# Side-chain swaps in a minibinder against a CENP-V/GFA protein

The binder covered a surface made mostly of loops on its target, a CENP-V/GFA domain-containing protein from Alphaproteobacteria. This surface included a proline-rich stretch near the C-terminus, a nonpolar patch and a cluster of mixed charges.

Target sequence: MSVHPGGCLCGALRYEALAEPLRVTTCHCRFCQRATGTAYMVEPIFRREDIRVTAGRPAVYDHRSAGSGKIVHIHFCAACGTKIFMTFERFPTSCGVLAGTFDDPGWFAITPENAKHIFIGAARHDTLLPAGIPAYDEHAMTNDGTPTRPVVFDAPRAGGRHQGG

Starting binder, 90 residues: QRPLFSEKDLDEAYELGKKLGVDLSKEDFVNLMYTIAAFLPGAQSPKKALAVFMKFPKEDQEKLVEFLKNKEYLEANQLVPDALADLKKQ

The two are predicted to dock like this:
Amino acid sequence: MSVHPGGCLCGALRYEALAEPLRVTTCHCRFCQRATGTAYMVEPIFRREDIRVTAGRPAVYDHRSAGSGKIVHIHFCAACGTKIFMTFERFPTSCGVLAGTFDDPGWFAITPENAKHIFIGAARHDTLLPAGIPAYDEHAMTNDGTPTRPVVFDAPRAGGRHQGG
Amino acid sequence: QRPLFSEKDLDEAYELGKKLGVDLSKEDFVNLMYTIAAFLPGAQSPKKALAVFMKFPKEDQEKLVEFLKNKEYLEANQLVPDALADLKKQ
């Protein structure tokens, strides 16, 4: 059993991960870009019970997803603004941690065996998407829950949508 | 680029699933494979997804089959991540 601490910039909000992530999702959607202020969100996914707040109390912003109509709960430090993790009305047993908030950002590997990319059509055109990892054009499920069918690239490629060719 | 699951690999997994007692149409079986794949780590084969499914408790296997038959995908999406998480704890 391993414990992996993390927290906000100012130290007021602390948490621990109690297990390895179930998977690591890199999300390129515009919500993730705007919510993080970055090109994409690297989001190791945990069972909600495997993430434990150990100091402070997160502030929460409830965002209704334009796609699914369901709420994403963004947890952040009210003192310094650092976003720590998200919980989801759509997937209530899951917690998505913003990977950069762990004290040791390398404690888990991101490998072809544990990673996937979603919303690759919204990725910046200068983002390089890796080969060998499942890549979903949008979410892995439609709004009614039907699974979508990802592709795997044979070589790295640029992000964004490409006209058929 | 290629689909995550080739048609040949899906066909082979479907025949294996029938031998193991998975009572689904081909269409519903393929949806089961992609549902499990959505929550699995990384690039997987349909046989790997089937093997993971067969490790679920029998009750969960039966519920999931019924959900797929009835097009109750939201219910399947709730069950699969919980069952996978319980397997990782073991």

The binder's N-terminal loop ran along target Pro150 to Phe153, helix 2 lay against target Phe91, Met141 and Pro147, and helix 5 reached target Arg47. Structures and outcomes alike were computed, so a prediction rather than an experiment settled each comparison. Each mutant was built from and compared with the reference, the best design up to that point.

## 1. Thr35→Trp and Tyr73→Gln

In helix 2, Thr35 only grazed target Met141 and Pro147, while Tyr73 in helix 5 rested on target Gly145, Thr146 and Pro147. Predicted binding was about the same, and the reference stayed. The binder shifted, with Trp35 meeting target Met141 and Gln73 losing steady contact, so gains and losses may have cancelled.

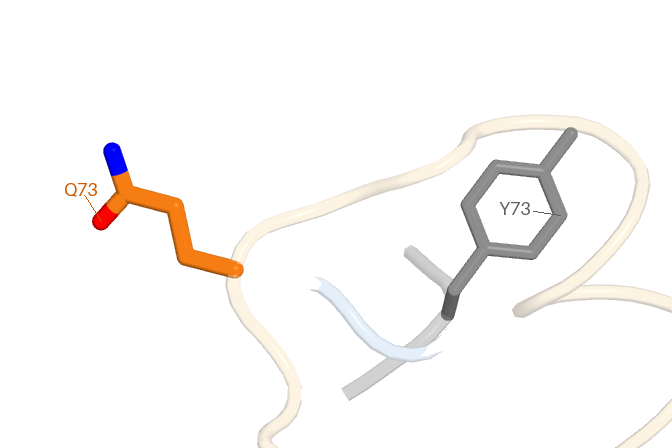
Tyr73→Gln, with the old binder overlaid on the new pose, the old side chain gray and the new orange; target residues, blue in other close-ups, were too distant to draw. Here and below, any dashes link polar atoms that lie close in one sampled model; the description keeps to bonds found in a majority of the models.

## 2. Leu4→Tyr, Leu74→Gln and Lys89→Arg

Leu4, in the N-terminal loop, touched target Pro134 and Pro150. In helix 5, Leu74 met target Asp144 and Gly145, and Lys89 lay against target Arg47. Predicted binding was stronger, and this mutant became the reference. Tyr4 added contact with target Val152, Gln74 hydrogen-bonded to the backbone of target Asn143, and Arg89 formed a salt bridge with target Asp50. No single swap could be credited.

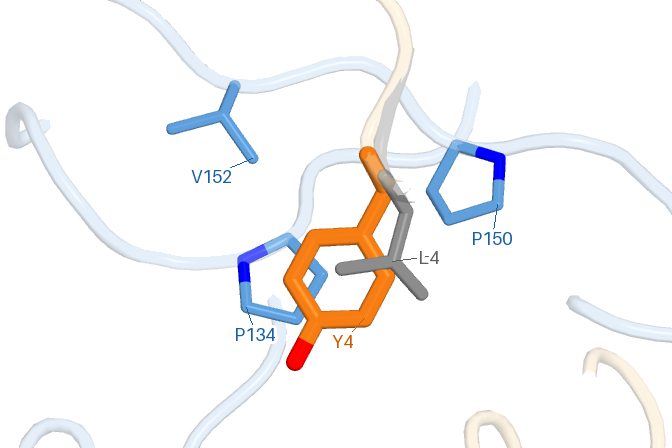
Leu4→Tyr beside target Pro134, Pro150 and Val152.

## 3. Tyr4→Leu, Glu66→Gln and Gln74→Asn

Tyr4 lay on target Pro134, Pro150 and Val152, Gln74 bonded to target Asn143, and Glu66 in helix 4 had no steady partner. The swaps were predicted to weaken binding and were dropped. Leu4 kept tyrosine's contacts and Gln66 stayed free. Asn74, one carbon shorter than glutamine, lost the hydrogen bond with no packing to replace it, a possible cause.

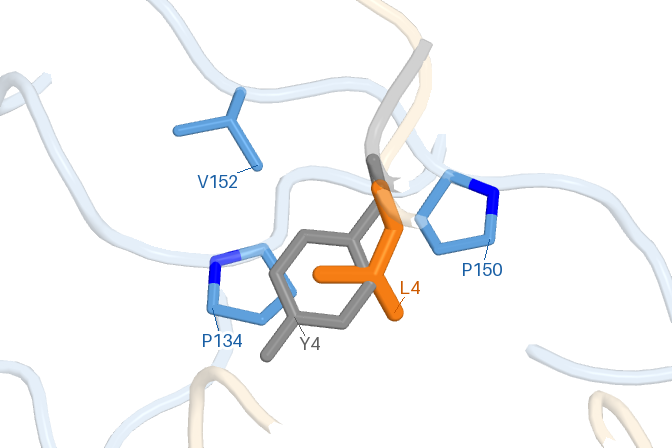
Tyr4→Leu with target Pro134, Pro150 and Val152.

## 4. Tyr34→Arg and Gln78→Ile

Tyr34 in helix 2 rested against target Pro147, Arg149 and Pro150, whereas Gln78 in helix 5 made no lasting contact. Predicted binding was far weaker, leaving the reference in place. The complex was too uncertain for contacts to be read. Trading an aromatic ring suited to prolines for a positive charge near target Arg149 could have been costly, though Ile78 may have contributed.

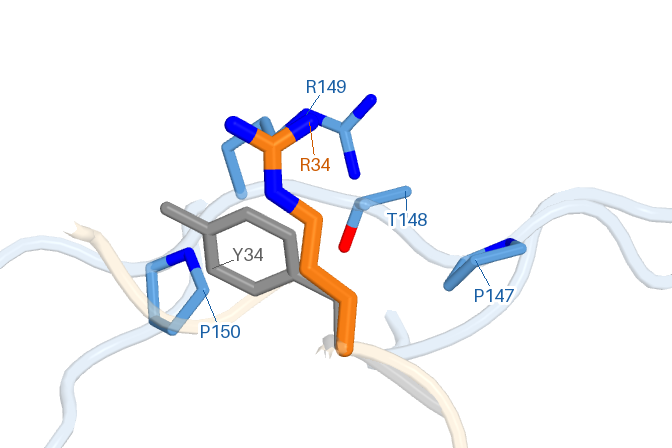
Tyr34→Arg overlaid on the earlier design's pose, with target Pro147, Thr148, Arg149 and Pro150.

## 5. Gln44→Arg and Pro81→Ile

Gln44, in the loop after helix 2, brushed target Pro112, Glu113 and Gly132, and Pro81 in helix 5 had no steady contact. The pair was predicted to strengthen binding and was carried forward. Arg44 formed a salt bridge with target Glu113, Ile81 settled against target Phe91, and binder Gln78 and Asp82 gained hydrogen bonds to target Thr93. Removing a proline may also have steadied the helix, but the swaps' shares were unresolved.

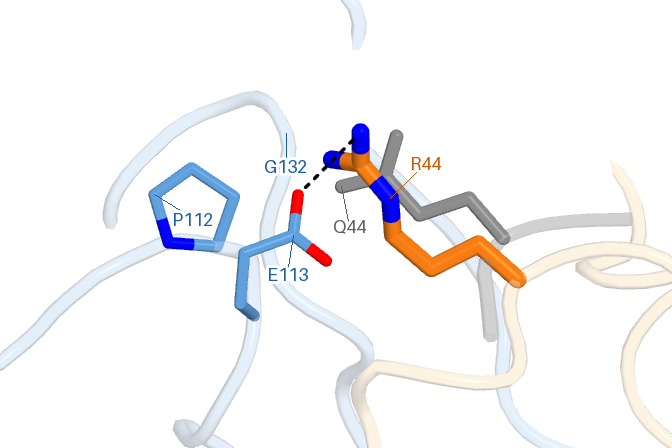
Gln44→Arg near target Pro112, Glu113 and Gly132.

## 6. Pro3→Asp, Arg44→Gln and Ile81→Leu

Pro3 in the N-terminal loop skimmed target Pro150, Arg44 paired with target Glu113, and Ile81 touched target Phe91. Weaker predicted binding meant none was kept. Asp3 remained peripheral, Gln44 traded the salt bridge for a hydrogen bond to the backbone of target Pro112, and Leu81 scarcely reached target Phe91. Leucine's different branching may have fitted that ring less well.

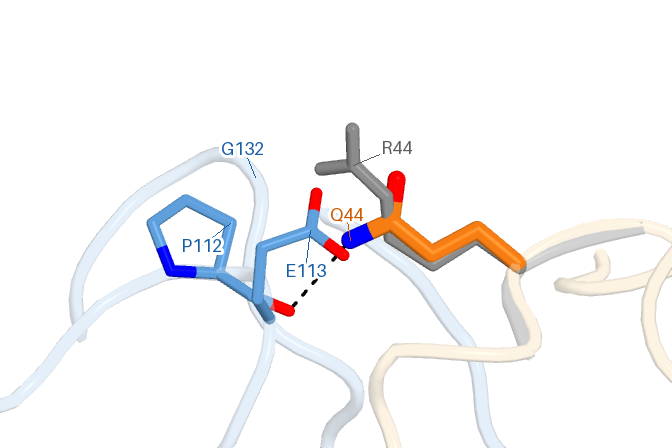
Arg44→Gln near target Pro112, Glu113 and Gly132.

## 7. Phe39→Tyr and Asp82→Arg

Phe39 in helix 2 sat against target Phe91 and Met141, while Asp82 in helix 5 hydrogen-bonded to target Thr93 and Arg47. Binding was predicted to weaken, so the reference held. Tyr39 touched target Arg23 and Met141 but left Phe91, and Arg82 found no steady partner. Either a hydroxyl in a nonpolar patch or a positive charge near target Arg47 could have been responsible.

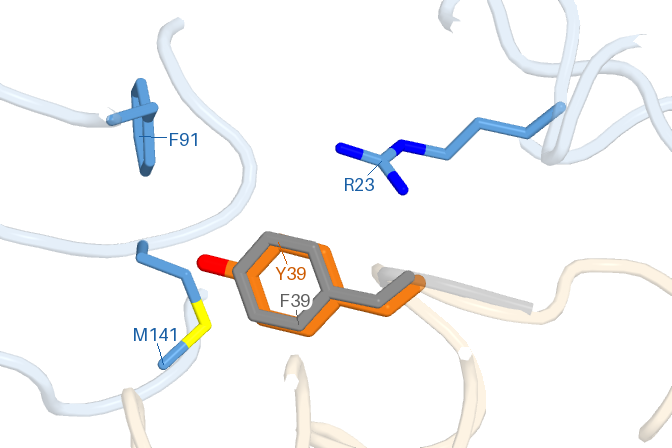
Phe39→Tyr among target Arg23, Phe91 and Met141.

## 8. Arg89→Lys

Arg89 lay against target Arg47 and formed salt bridges with target Glu49 and Asp50. Predicted binding hardly changed, and arginine stayed. Lys89 remained beside target Arg47 but lost both bridges, suggesting that these ion pairs added little.

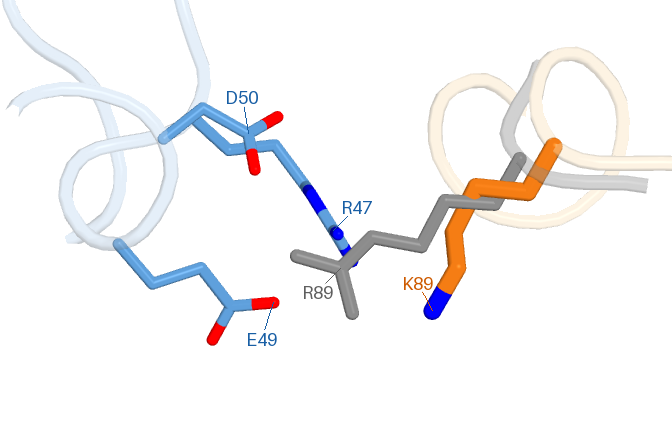
Arg89→Lys with target Arg47, Glu49 and Asp50.

## 9. Arg2→Tyr and Arg89→Glu

Arg2 in the N-terminal loop paired backbones with target Val152 and formed a salt bridge with target Asp154, while Arg89 bridged target Glu49 and Asp50. This mutant had weaker predicted binding and was set aside. Tyr2 kept the backbone bond but lost the charge pairing. Glu89 paired with target Arg47 yet approached target Asp50, so lost attraction or new repulsion may have mattered.

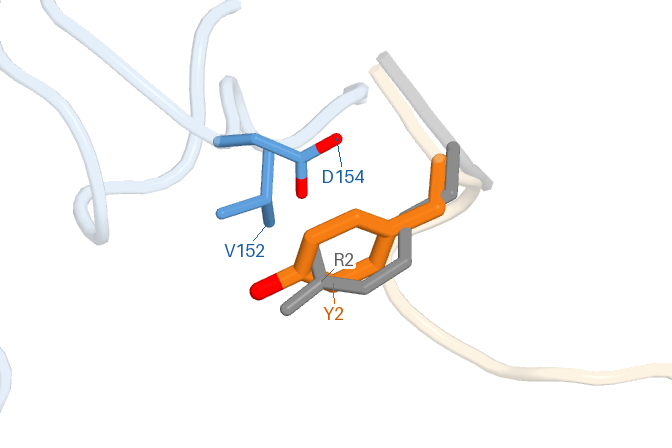
Arg2→Tyr beside target Val152 and Asp154.

## 10. Ile81→Gln, Ala85→Met and Asp86→Glu

Along helix 5, Ile81 met target Phe91, Ala85 met target Leu22, and Asp86 formed a salt bridge with target Arg47. Together the swaps were predicted to weaken binding, and none was retained. Met85 reached target Leu22 and Arg47, but Gln81 and Glu86 disengaged, and both hydrogen bonds to target Thr93 vanished. The longer side chains probably seated the helix less well.

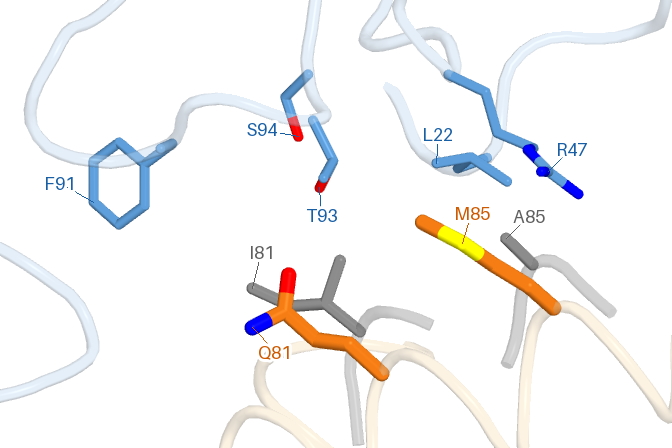
Ala85→Met and Ile81→Gln with target Leu22, Arg47, Phe91 and Thr93.

## 11. Phe39→Pro and Gly42→Met

Phe39 covered target Phe91 and Met141, and Gly42 in the following loop made a backbone hydrogen bond with target Glu113. Predicted binding was much weaker, and the reference stood. Met42 kept that bond and added packing, but Pro39 merely grazed target Arg23. Losing the aromatic ring, perhaps with proline distorting the helix, was a likely cause, though neither swap was tested alone.

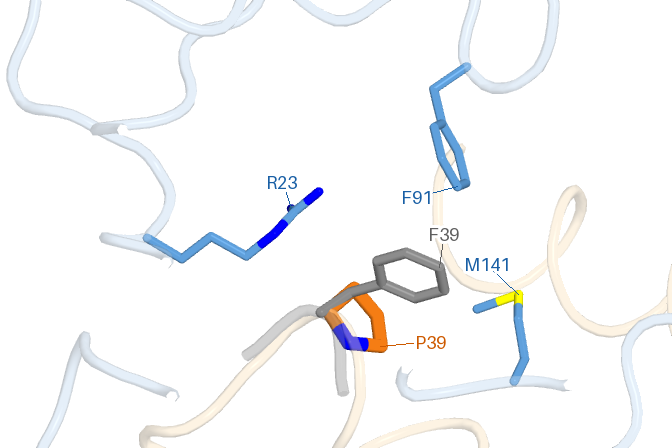
Phe39→Pro with target Arg23, Phe91 and Met141.

## 12. Gln1→Trp, Gln74→Lys and Lys88→Tyr

The N-terminal Gln1 touched target Val151 and Phe153, Gln74 bonded to target Asn143, and Lys88 in helix 5 leaned on target Leu22. The combination was predicted to weaken binding greatly and was discarded. Trp1 kept only target Phe153, Lys74 made glancing contact, and Tyr88 had no steady partner. Losses at three separate sites may have added up.

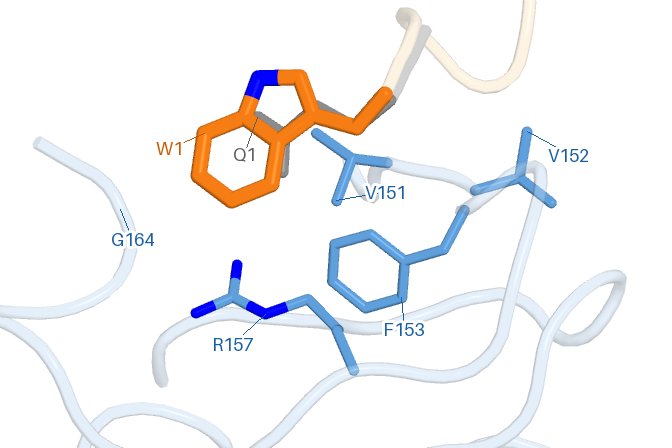
Gln1→Trp near target Val151, Val152 and Phe153.

## 13. Tyr4→Leu

Tyr4 spanned target Pro134, Pro150 and Val152, with a backbone hydrogen bond to Pro150. Alone, this swap was predicted to strengthen binding, giving a new reference. Leu4 kept only the bond and packing with target Pro150, while binder Arg44 gained contact with target Pro134. These contacts did not clearly explain the gain, but the result suggested that the accompanying swaps drove the outcomes of mutants 2 and 3.

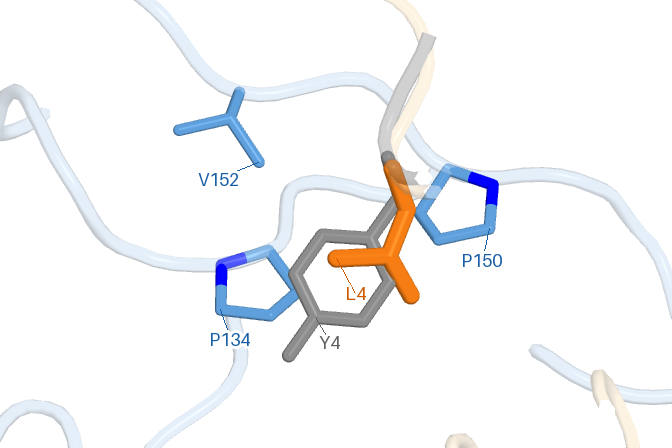
Tyr4→Leu beside target Pro134, Pro150 and Val152.

## 14. Lys55→Gln and Gln74→Phe

Lys55 in helix 3 had no steady target contact, and Gln74 bonded to the backbone of target Asn143. With predicted binding essentially level, the reference was kept. Gln55 stayed free, while Phe74 lay on target Asp144 and Gly145, its packing perhaps compensating for the lost hydrogen bond.

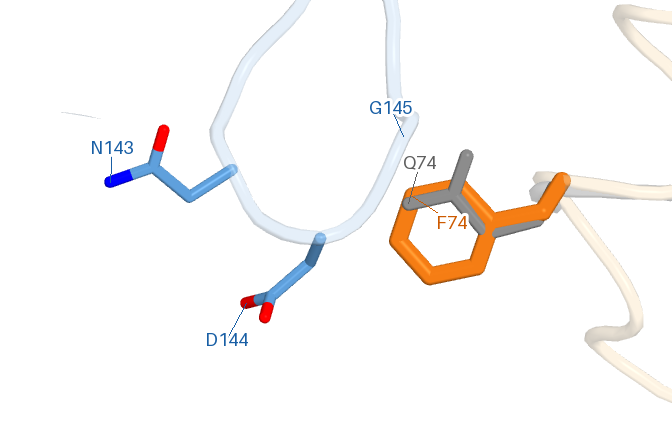
Gln74→Phe with target Asn143, Asp144 and Gly145.

## 15. Arg44→Gln, Tyr73→Leu and Gln74→Leu

Arg44 now hydrogen-bonded to the backbones of target Pro112 and Gly132 and touched target Pro134. Tyr73 covered target Gly145 and Thr146, and Gln74 bonded to target Asn143. Predicted binding was little different, and the swaps were not adopted. Gln44 retained target Gly132 and Pro134, Leu73 kept tyrosine's partners, and Leu74 met target Asp144, apparently preserving enough of the fit.

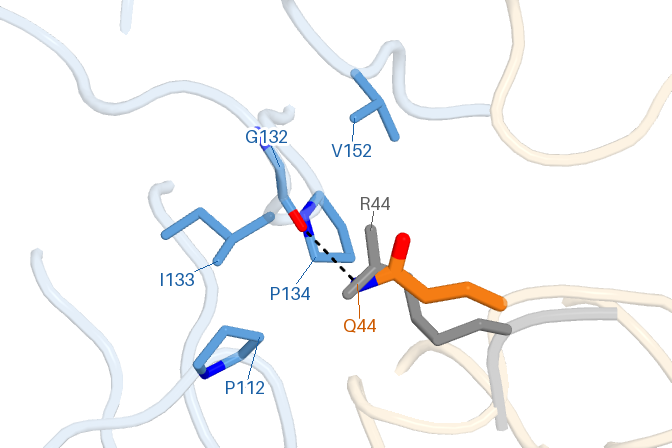
Arg44→Gln with target Pro112, Gly132 and Pro134.

## What the target wants from a binder

Mutant 13 was the best design, with far stronger predicted binding than the start. It carried Gln44→Arg, Leu74→Gln, Pro81→Ile and Lys89→Arg, with position 4 back at leucine.

Final binder: QRPLFSEKDLDEAYELGKKLGVDLSKEDFVNLMYTIAAFLPGARSPKKALAVFMKFPKEDQEKLVEFLKNKEYQEANQLVIDALADLKRQ

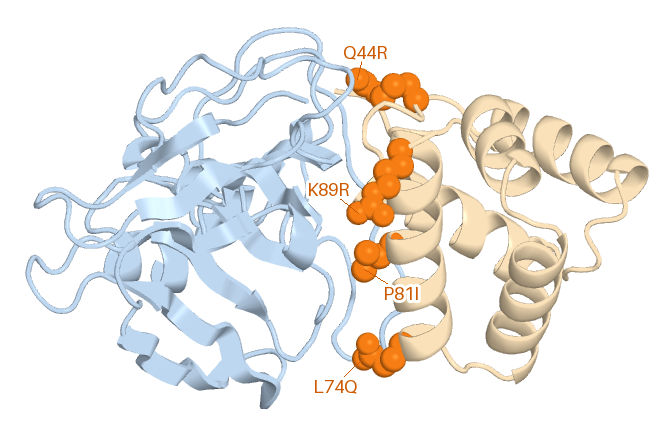
The final complex, with the target pale blue, the binder pale orange and side chains that differ from the start as orange spheres.

The predictions favored aromatic rings at binder positions 34 and 39, the first on target Pro147 and Pro150 and the second on target Phe91 and Met141, with Ile81 also meeting Phe91. Around these, they favored Asp82 and Asp86 facing target Thr93 and Arg47, and an N-terminal loop paired with the backbone of target Pro150 and Val152. Most of this evidence came from combined swaps, but leucine outranked tyrosine at position 4 in isolation.

Elsewhere on the binder, the predictions tolerated arginine or glutamine at 44, tyrosine or leucine at 73, and arginine or lysine at 89. Position 74 accepted glutamine, leucine or phenylalanine, each of which reached the target loop at Asn143 to Gly145. The predictions disfavored combinations that disturbed Ile81 or the helix 5 aspartates, and most strongly those that removed the ring at 34 or 39, or joined bulky aromatics at 1 and 88 with lysine at 74.